Biochemist: The target is a periplasmic protein from Enterobacterales.

Target sequence: MWHTLLNWPWGTVWSAVSALGSIVTVTLGFWAMNVWRRQEALKAKMALKMAVADYSNALSQLPLSLSRNVRIEKRAELRELNHKLNAVNNAFLICEHMLEKYPRVNSGCRSLSVAHKEYIRMRDNSIQAKYICHNILSEQFVFK

Starting binder: MEELIRRVKRDYSNLSKMADEKGDPEAKRLLEKVGEEGIKKIKENPENPEEVYAEVLKGFDSLLKEIPLKNQ

This is the structural model for those sequences.
């Protein structure tokens, strides 16, 4: 009589509990990894947007057109502008495939380097670079 | 000379597209006025077109600052 009660499938019950616990643990782990990946993408996109805003602010404090004399006079400010562009390019590189859904941001970051070089080399005014920055900053790509 | 006019037309085109996208018809109208008057003045002052060009750029820069980012 007690052997019939002891022959109850307790091993099967404990195996089922363990299997459910493992499934829940794996599920929570995948869920936590997905949340973490989303948070890292937000950080990367925010860093890019902030770098572009910082570059744009620095650019707005410089003359619209450079001459040889102005380049010498503003040498320190132009060096700082180059550093801020490098920060934009580094933040853009970190974003990599995260910007595939935002082609205007992607192409804008690439075009910004070209416009910046044309401005620094006195081949163009800074309106093109400012226009590109404005387009990037007006896109909604961070909180998506 | 022709280079300066070409740059004014290019910058006008780019800023006008941006004003259209942001729904700012006042900015577009002012851009058109600044661009048309600027090109006209450059042609009328061939001896010193760069001063006129600098004033046109200041106009475009001011209007660029007025076009809203908030459509984001």
């Amino acid at each position: 009589m007690w052997h019939t009660l002891l022959n109850w499938p307790w091993g099967t019950v404990w195996s089922a509990v363990s299997a459910l616990g493992s499934i829940v643990t794996v599920t929570l782990g995948f869920w936590a990894m997905n949340v973490w990946r989303r948070q890292e993408a937000l950080k990367a996109k925010m860093a890019l947007k902030m770098a572009v805003a910082d570059y744009s602010n620095a650019l707005s404090q410089l003359p619209l057109s450079l001459s040889r004399n102005v380049r010498i006079e503003k040498r320190a400010e132009l060096r700082e502008l180059n550093h801020k562009l490098n920060a934009v390019n580094n933040a853009f590189l970190i974003c990599e495939h995260m910007l595939e859904k935002y082609p205007r941001v992607n192409s804008g970051c690439r075009s910004l380097s070209v416009a910046h070089k044309e401005y620094i080399r006195m081949r163009d005014n800074s309106i093109q670079a400012k226009y590109i920055c404005h387009n990037i900053l007006s896109e909604q790509f961070v909180f998506k | 000379m022709e280079e300066l006019i070409r740059r004014v037309k290019r910058d006008y085109s780019n800023l006008s597209k941006m004003a259209d996208e942001k729904g700012d018809p006042e900015a577009k109208r002012l851009l058109e006025k600044v661009g048309e008057e600027g090109i006209k003045k450059i042609k009328e002052n061939p001896e010193n077109p760069e001063e006129v060009y600098a004033e046109v750029l200041k106009g475009f820069d001011s209007l660029l600052k007025e076009i809203p980012l908030k459509n984001q």

All structures and binding effects here are computed predictions, with no experimental measurements behind them.

The first step is L64F, in the binder's third helix. What happens?

Structural biologist: The modelled interaction gets much weaker. The binder's Leu64 rests against the target's Lys130 and His134, whereas phenylalanine keeps only Lys130. The binder's Ile67 and Leu69 also lose His134, and its Lys22 loses the target's Ser138. Although the binder's Phe60 settles against the target's Ile127, the rigid ring seems to unseat the surrounding patch.

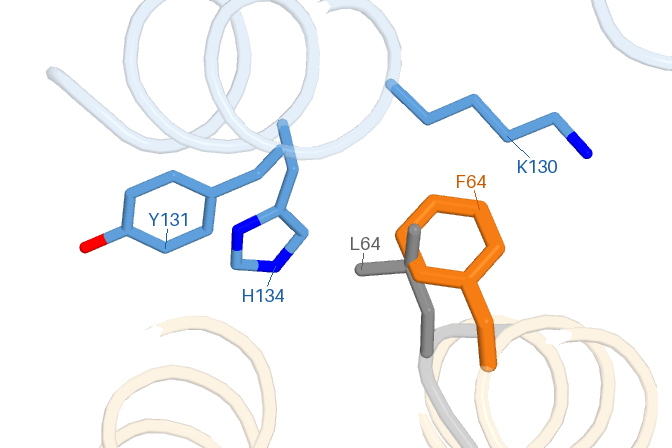
L64F beside the target's Lys130, Tyr131 and His134, with the old side chain gray, the new one orange and target residues blue. Each close-up shows one of several predicted models, with close polar atoms joined by dashes; only those that persist from model to model count as bonds in the text.

Biochemist: What about K22R, in the first helix?

Structural biologist: It is expected to hurt. Lysine hydrogen-bonds to the target's Ser138. Arginine keeps that bond and reaches His134 too, but brings its positive charge near the target's Arg104. Repulsion may outweigh the extra bonding.

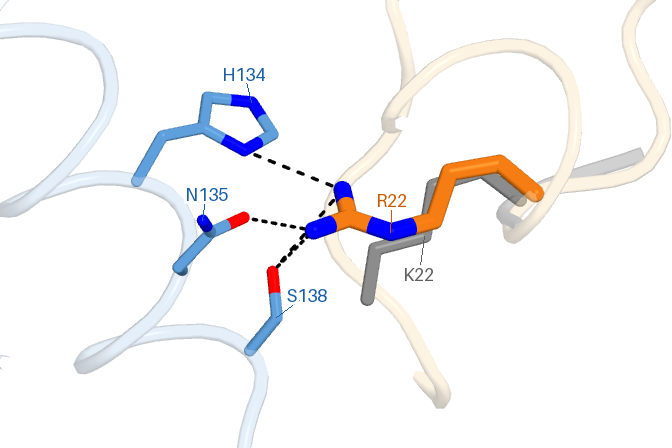
K22R with the target's His134, Asn135 and Ser138.

Biochemist: And R7N/Q72E, at opposite ends of the binder?

Structural biologist: That pair is inferior by the score. Arg7, in the first helix, hydrogen-bonds to the backbone of the target's Arg123, while the shorter asparagine only grazes the target's Asp124. Binder position 72 has no lasting contact before or after. Lost reach is a plausible cause, though the changes aren't separated.

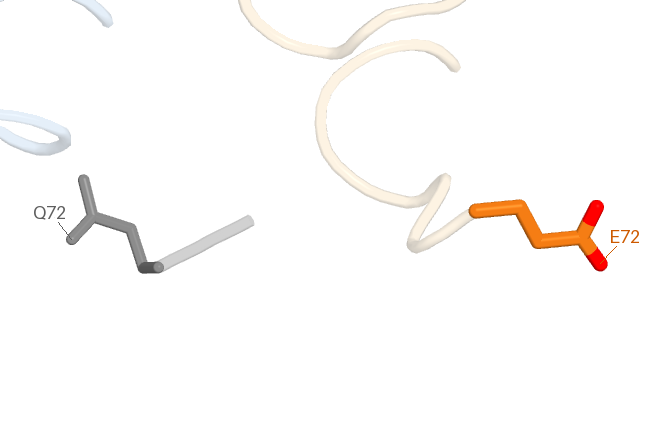
Q72E, with the old binder laid onto the new pose and no target residue close enough to draw.

Biochemist: How does D11H/F60L fare, in the first and third helices?

Structural biologist: It is predicted to bind far more weakly, with no reliable placement on the target. The binder's Asp11 normally hydrogen-bonds to the target's Asn125 and lies against Ile127, which the binder's Phe60 also brushes. A bulkier histidine may spoil that fit, or leucine may support the helices less well.

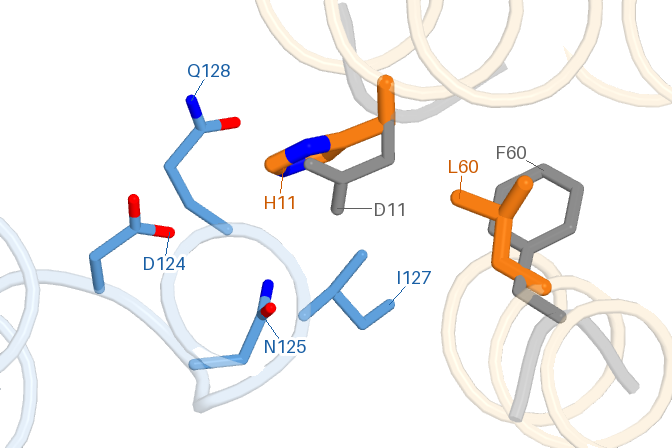
D11H/F60L with the target's Asp124, Asn125, Ile127 and Gln128.

Biochemist: What does K40R do in the second helix?

Structural biologist: The score is essentially unchanged. Neither side chain engages the target steadily, and the positive charge is preserved. The starting design remains the reference.

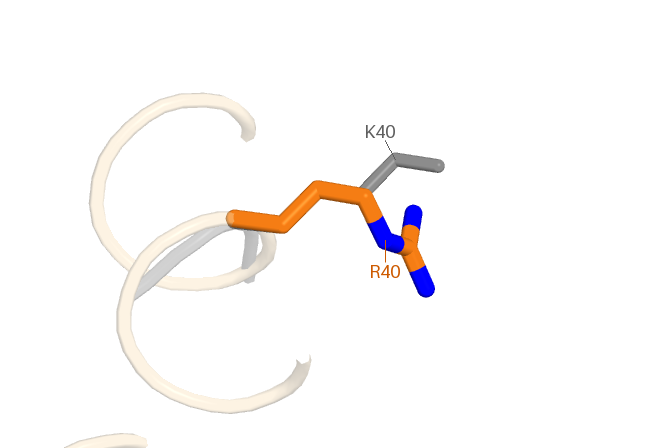
K40R, with no target residue near enough to draw.

Biochemist: Next is R7W/Q72Y, putting aromatics near both ends.

Structural biologist: This is expected to hurt badly, and the binder's position becomes uncertain. Tryptophan lacks the flexible, charged arm with which Arg7 reaches the target's Arg123 backbone. The binder's Gln72 has no stable contact to lose, but a tyrosine there could contribute to the damage.

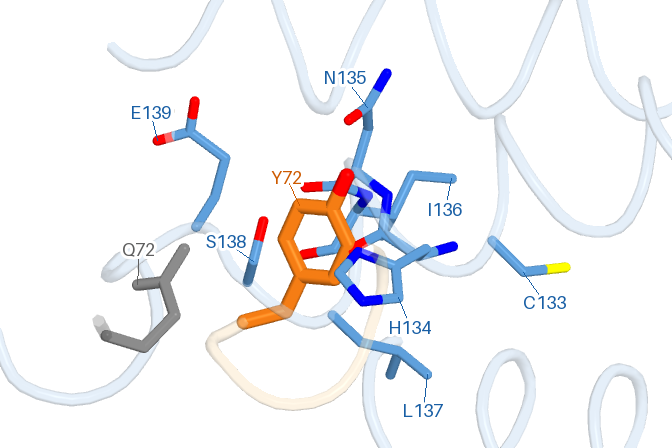
Q72Y, with the variant laid onto the earlier design's pose, beside target residues Cys133 through Glu139.

Biochemist: What about reversing a charge in the first helix with R10E?

Structural biologist: The modelled interaction weakens sharply, leaving no trustworthy pose. The binder's Arg10 forms a salt bridge with the target's Asp124. Glutamate would set one negative charge against another, and since this change comes alone, it suggests that the pairing matters.

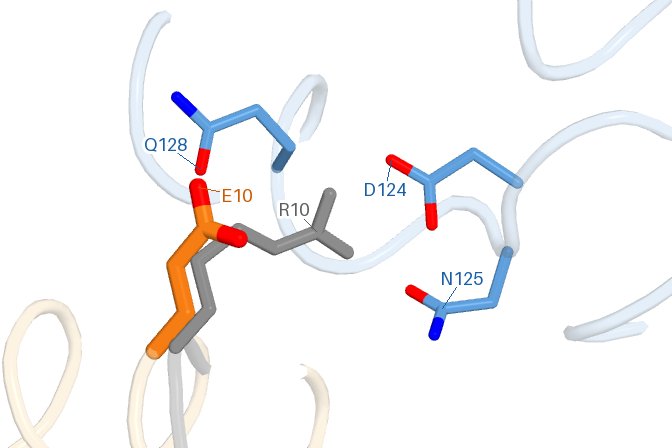
R10E with the target's Asp124, Asn125 and Gln128.

Biochemist: And D11E/M18S, along the same helix?

Structural biologist: It is far inferior by the score, with no dependable binding arrangement. Glutamate keeps Asp11's charge but may overshoot the target's Asn125. Serine removes most of the greasy side chain that Met18 lays across the target's Tyr131 and His134. Either could be responsible.

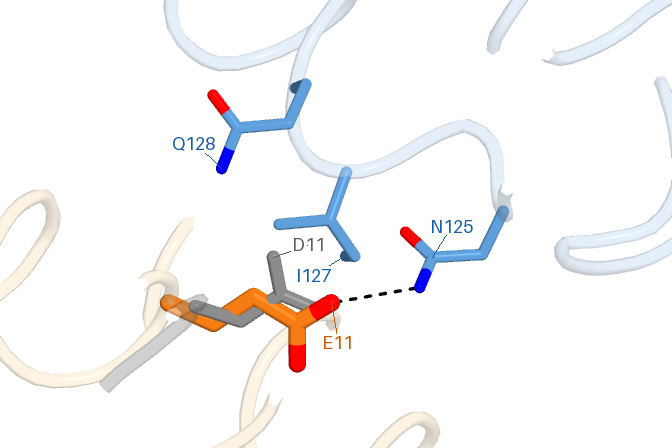
D11E with the target's Asn125, Ile127 and Gln128.

Biochemist: How about L15K/K22E, also in the first helix?

Structural biologist: Predicted binding is much weaker, and the binder finds no convincing position. Its Leu15 lightly touches the target's Ile127 and Tyr131, where a lysine's charge may be costly to bury. Glutamate meanwhile replaces the lysine that bonds to the target's Ser138. The two effects can't be told apart.

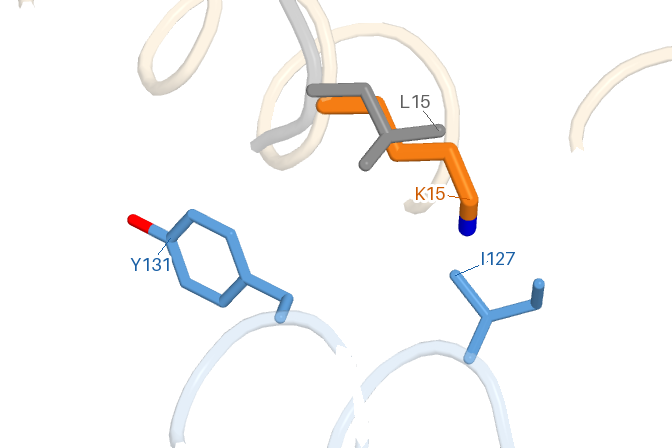
L15K, with the variant laid onto the earlier design's pose, near the target's Ile127 and Tyr131.

Biochemist: What happens with D61M/I67L, in the third helix and the loop after it?

Structural biologist: The pair is expected to hurt a great deal, and the docking is unresolved. The binder's Asp61 lies against the target's Leu64 and forms a salt bridge with its Lys130, which methionine cannot do. The binder's Ile67 bonds to the target's His134 through its backbone, which leucine could also offer. That makes Asp61 the likelier loss, without proving it.

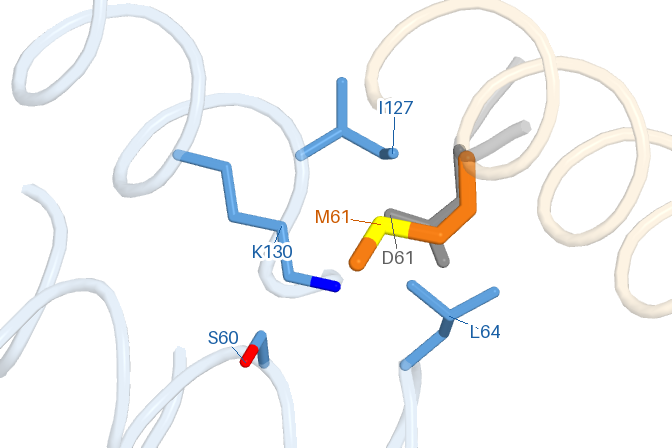
D61M, with the variant laid onto the earlier design's pose, near the target's Ser60, Leu64, Ile127 and Lys130.

Biochemist: And K17R/N71P, in the first helix and the tail?

Structural biologist: This version is predicted to bind more tightly and becomes the reference. The binder's Lys17 has no persistent partner, while arginine just reaches the target's Tyr131. Binder position 71 has no steady contact either way, though proline might stiffen the tail. So small a contact gain doesn't really explain the result, and neither change can claim it alone.

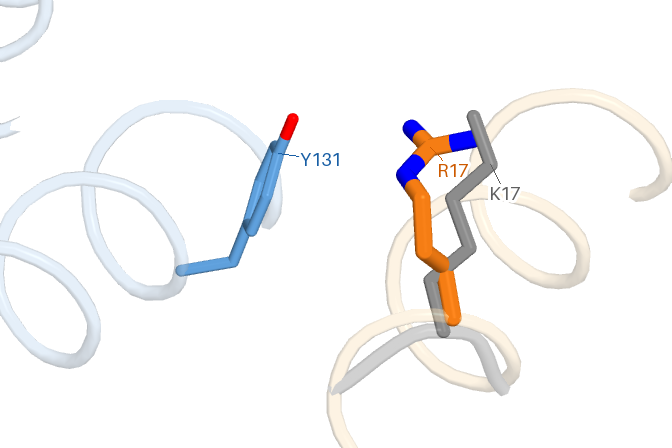
K17R beside the target's Tyr131.

Biochemist: What does L69Y do in that tail?

Structural biologist: The modelled interaction gets stronger, so Tyr69 joins the reference. By now the binder's Leu69 lies against the target's His134, Leu137 and Ser138, and tyrosine keeps the same partners. Its broad ring probably covers that patch more fully.

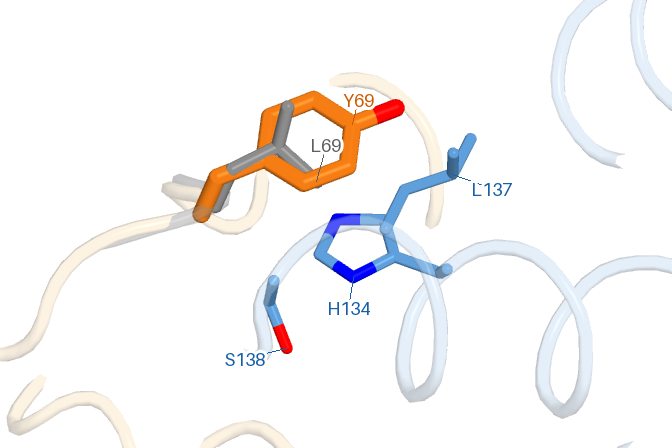
L69Y with the target's His134, Leu137 and Ser138.

Biochemist: Next comes R7S/F60L, in the first and third helices.

Structural biologist: It is much inferior by the score, and the binder shifts on the target. Where Arg7 bonds to the target's Arg123 backbone, Ser7 bonds to its Lys49 and Leu137 backbone. The binder's Leu60 meets the target's Met46 and Phe143, in place of Phe60's light touch on Ile127. These contacts reflect a different pose, so they say little about fit at the original site.

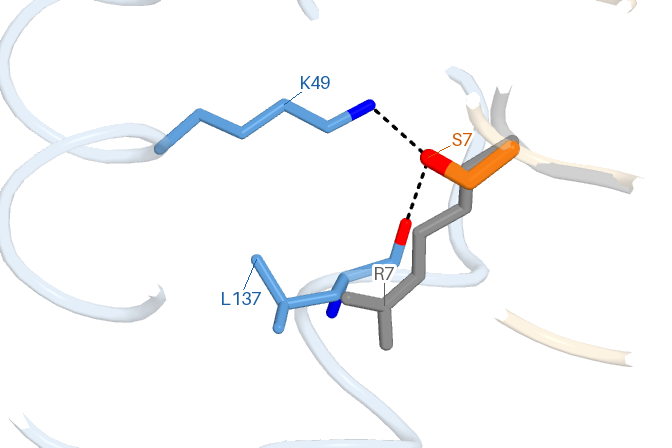
R7S, with the old binder laid onto the new pose, beside the target's Lys49 and Leu137.

Biochemist: What about the first-helix neighbours, N14W/L15M?

Structural biologist: They are expected to hurt considerably. In this reference, the binder's Asn14 hydrogen-bonds to the target's Tyr131. Tryptophan leans on Tyr131 and Gln128 but forfeits that bond. At binder position 15, leucine's solid contact with the target's Ile127 fades to a graze with methionine. The large ring may prop the helix away from the surface.

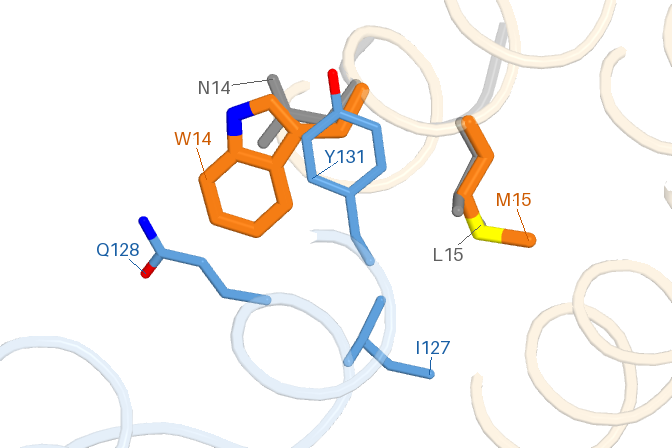
N14W/L15M with the target's Ile127, Gln128 and Tyr131.

Biochemist: And K22I/K58R, in the first and third helices?

Structural biologist: The modelled interaction becomes far weaker. Isoleucine cannot make Lys22's hydrogen bond to the target's Ser138 and only skims His134. At binder position 58, lysine and arginine both just brush the target's Leu64, but the binder's Leu57 loses its hold on that leucine. Both sites may contribute.

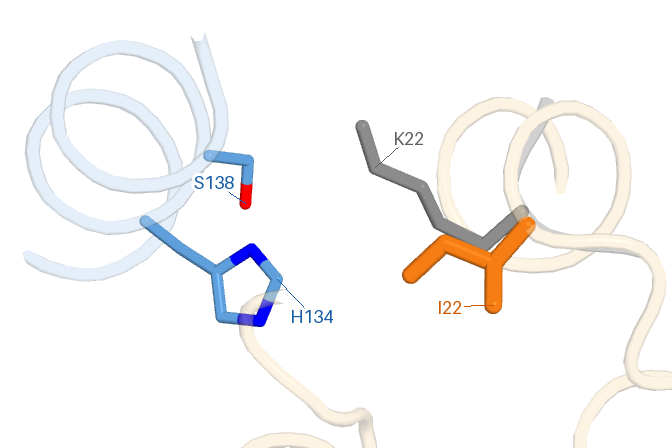
K22I with the target's His134 and Ser138.

Biochemist: How does L64M fare in the binder's third helix?

Structural biologist: It is predicted to bind more weakly. Here the binder's leucine nestles against the target's Lys130, Tyr131 and His134. Methionine keeps Lys130 and Tyr131 but loses His134, as phenylalanine does. Leucine's branched shape seems to matter beyond simple greasiness.

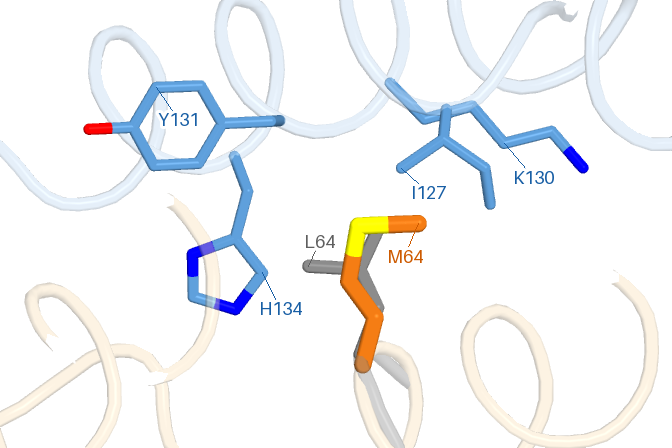
L64M with the target's Ile127, Lys130, Tyr131 and His134.

Biochemist: What about N14S/A54Q, in the first and third helices?

Structural biologist: This pair is superior by the score and becomes the reference. Ser14 stays against the target's Tyr131 but moves its hydrogen bond from Tyr131 to Gln128. Gln54 bonds to the target's Ser65, where alanine has no steady contact. The binder's Arg10 and Asp11 also gain the target's Gln128, and its Lys58 settles onto the target's Leu64, although Lys22's bond to the target's Ser138 disappears. A smaller residue may let the first helix sit closer while a longer one extends the third helix's reach, but the credit can't be divided.

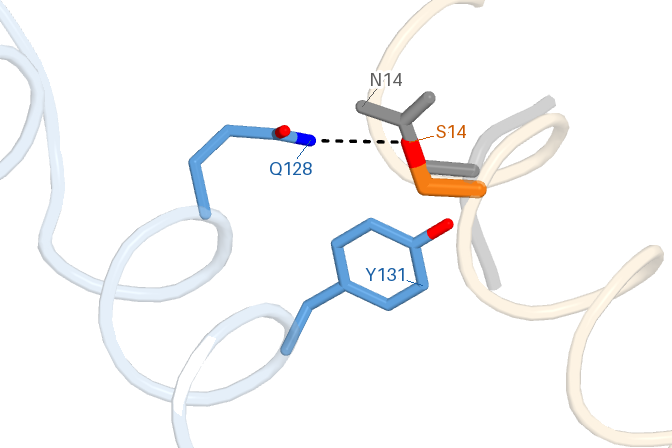
N14S with the target's Gln128 and Tyr131.

Biochemist: And S14E/I67T, in the first helix and the tail?

Structural biologist: That is expected to hurt substantially. Glutamate keeps serine's contacts with the target's Gln128 and Tyr131. Threonine keeps Ile67's backbone bond to the target's His134 and also rests against it. The binder's Lys22 regains the target's Ser138, while its Leu15 loses the target's Tyr131. The contacts hardly explain so large a drop, though partly burying a charge at position 14 might.

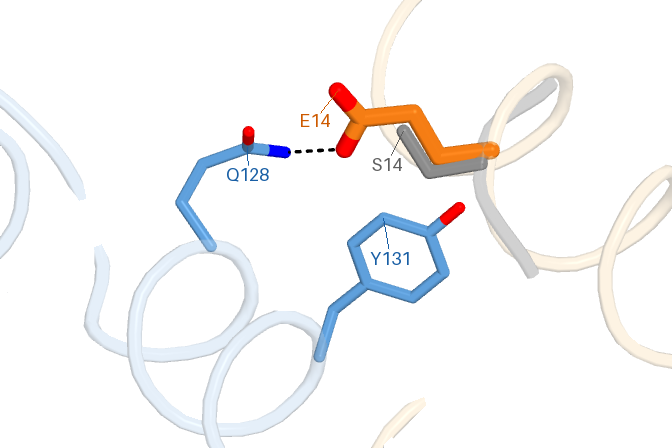
S14E with the target's Gln128 and Tyr131.

Biochemist: What does L64Y do in the binder's third helix?

Structural biologist: Predicted binding is far weaker. Tyrosine keeps leucine's contact with the target's Lys130 but loses His134. The binder's Leu57 and Lys58 leave the target's Leu64, and its Leu15 slides from the target's Tyr131 to Ile127. New contacts, from binder Phe60 to target Ile127 and from binder Tyr69 to target Ser56, don't compensate. Again, a ring here appears to disturb its neighbours.

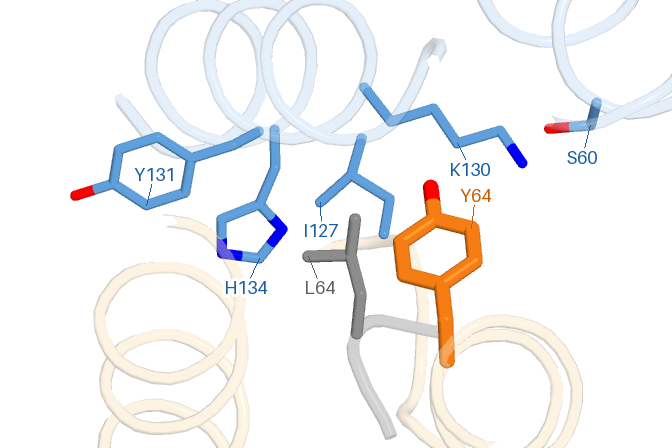
L64Y with the target's Ser60, Ile127, Lys130, Tyr131 and His134.

Biochemist: Which design comes out best overall?

Structural biologist: The one carrying N14S/K17R/A54Q/L69Y/N71P. It is predicted to bind much more tightly than the start, and its interface is modelled with confidence.

Final binder: MEELIRRVKRDYSSLSRMADEKGDPEAKRLLEKVGEEGIKKIKENPENPEEVYQEVLKGFDSLLKEIPYKPQ

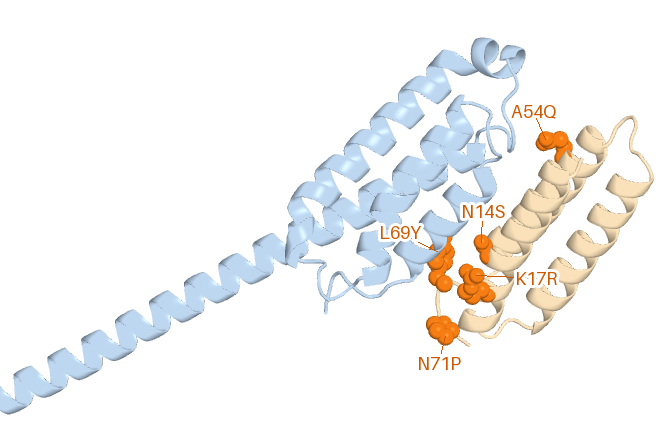
The whole final complex, with the target pale blue, the binder pale orange and side chains that differ from the start as orange spheres.

Biochemist: So what does this target want from a binder?

Structural biologist: The predictions favor polar anchors around a closely fitted hydrophobic patch. In the binder's first helix, Arg7 reaches the target's Arg123 backbone, Arg10 pairs with its Asp124, Asp11 bonds to its Asn125 and Gln128, and Glu21 pairs with its Arg104. A small, polar Ser14, nonpolar Leu15 and Met18, and a long Arg17 gather around the target's Tyr131.

In the third helix, Tyr53 and Gln54 offer hydrogen bonds to the target's Asn125 and Ser65, Leu57 and Lys58 cover the target's Leu64, and an acidic Asp61 meets its Lys130. The target's His134 appears best served by leucine at binder position 64, the backbone at 67 and a tyrosine ring at 69.

The clearest things to avoid in the binder, from single changes, are a negative charge at 10, aromatics or methionine at 64, and arginine at 22. Paired changes argue more tentatively against replacing Arg7, Asp11, Leu15, Met18, Phe60 or Asp61, and against a bulky or acidic residue at 14.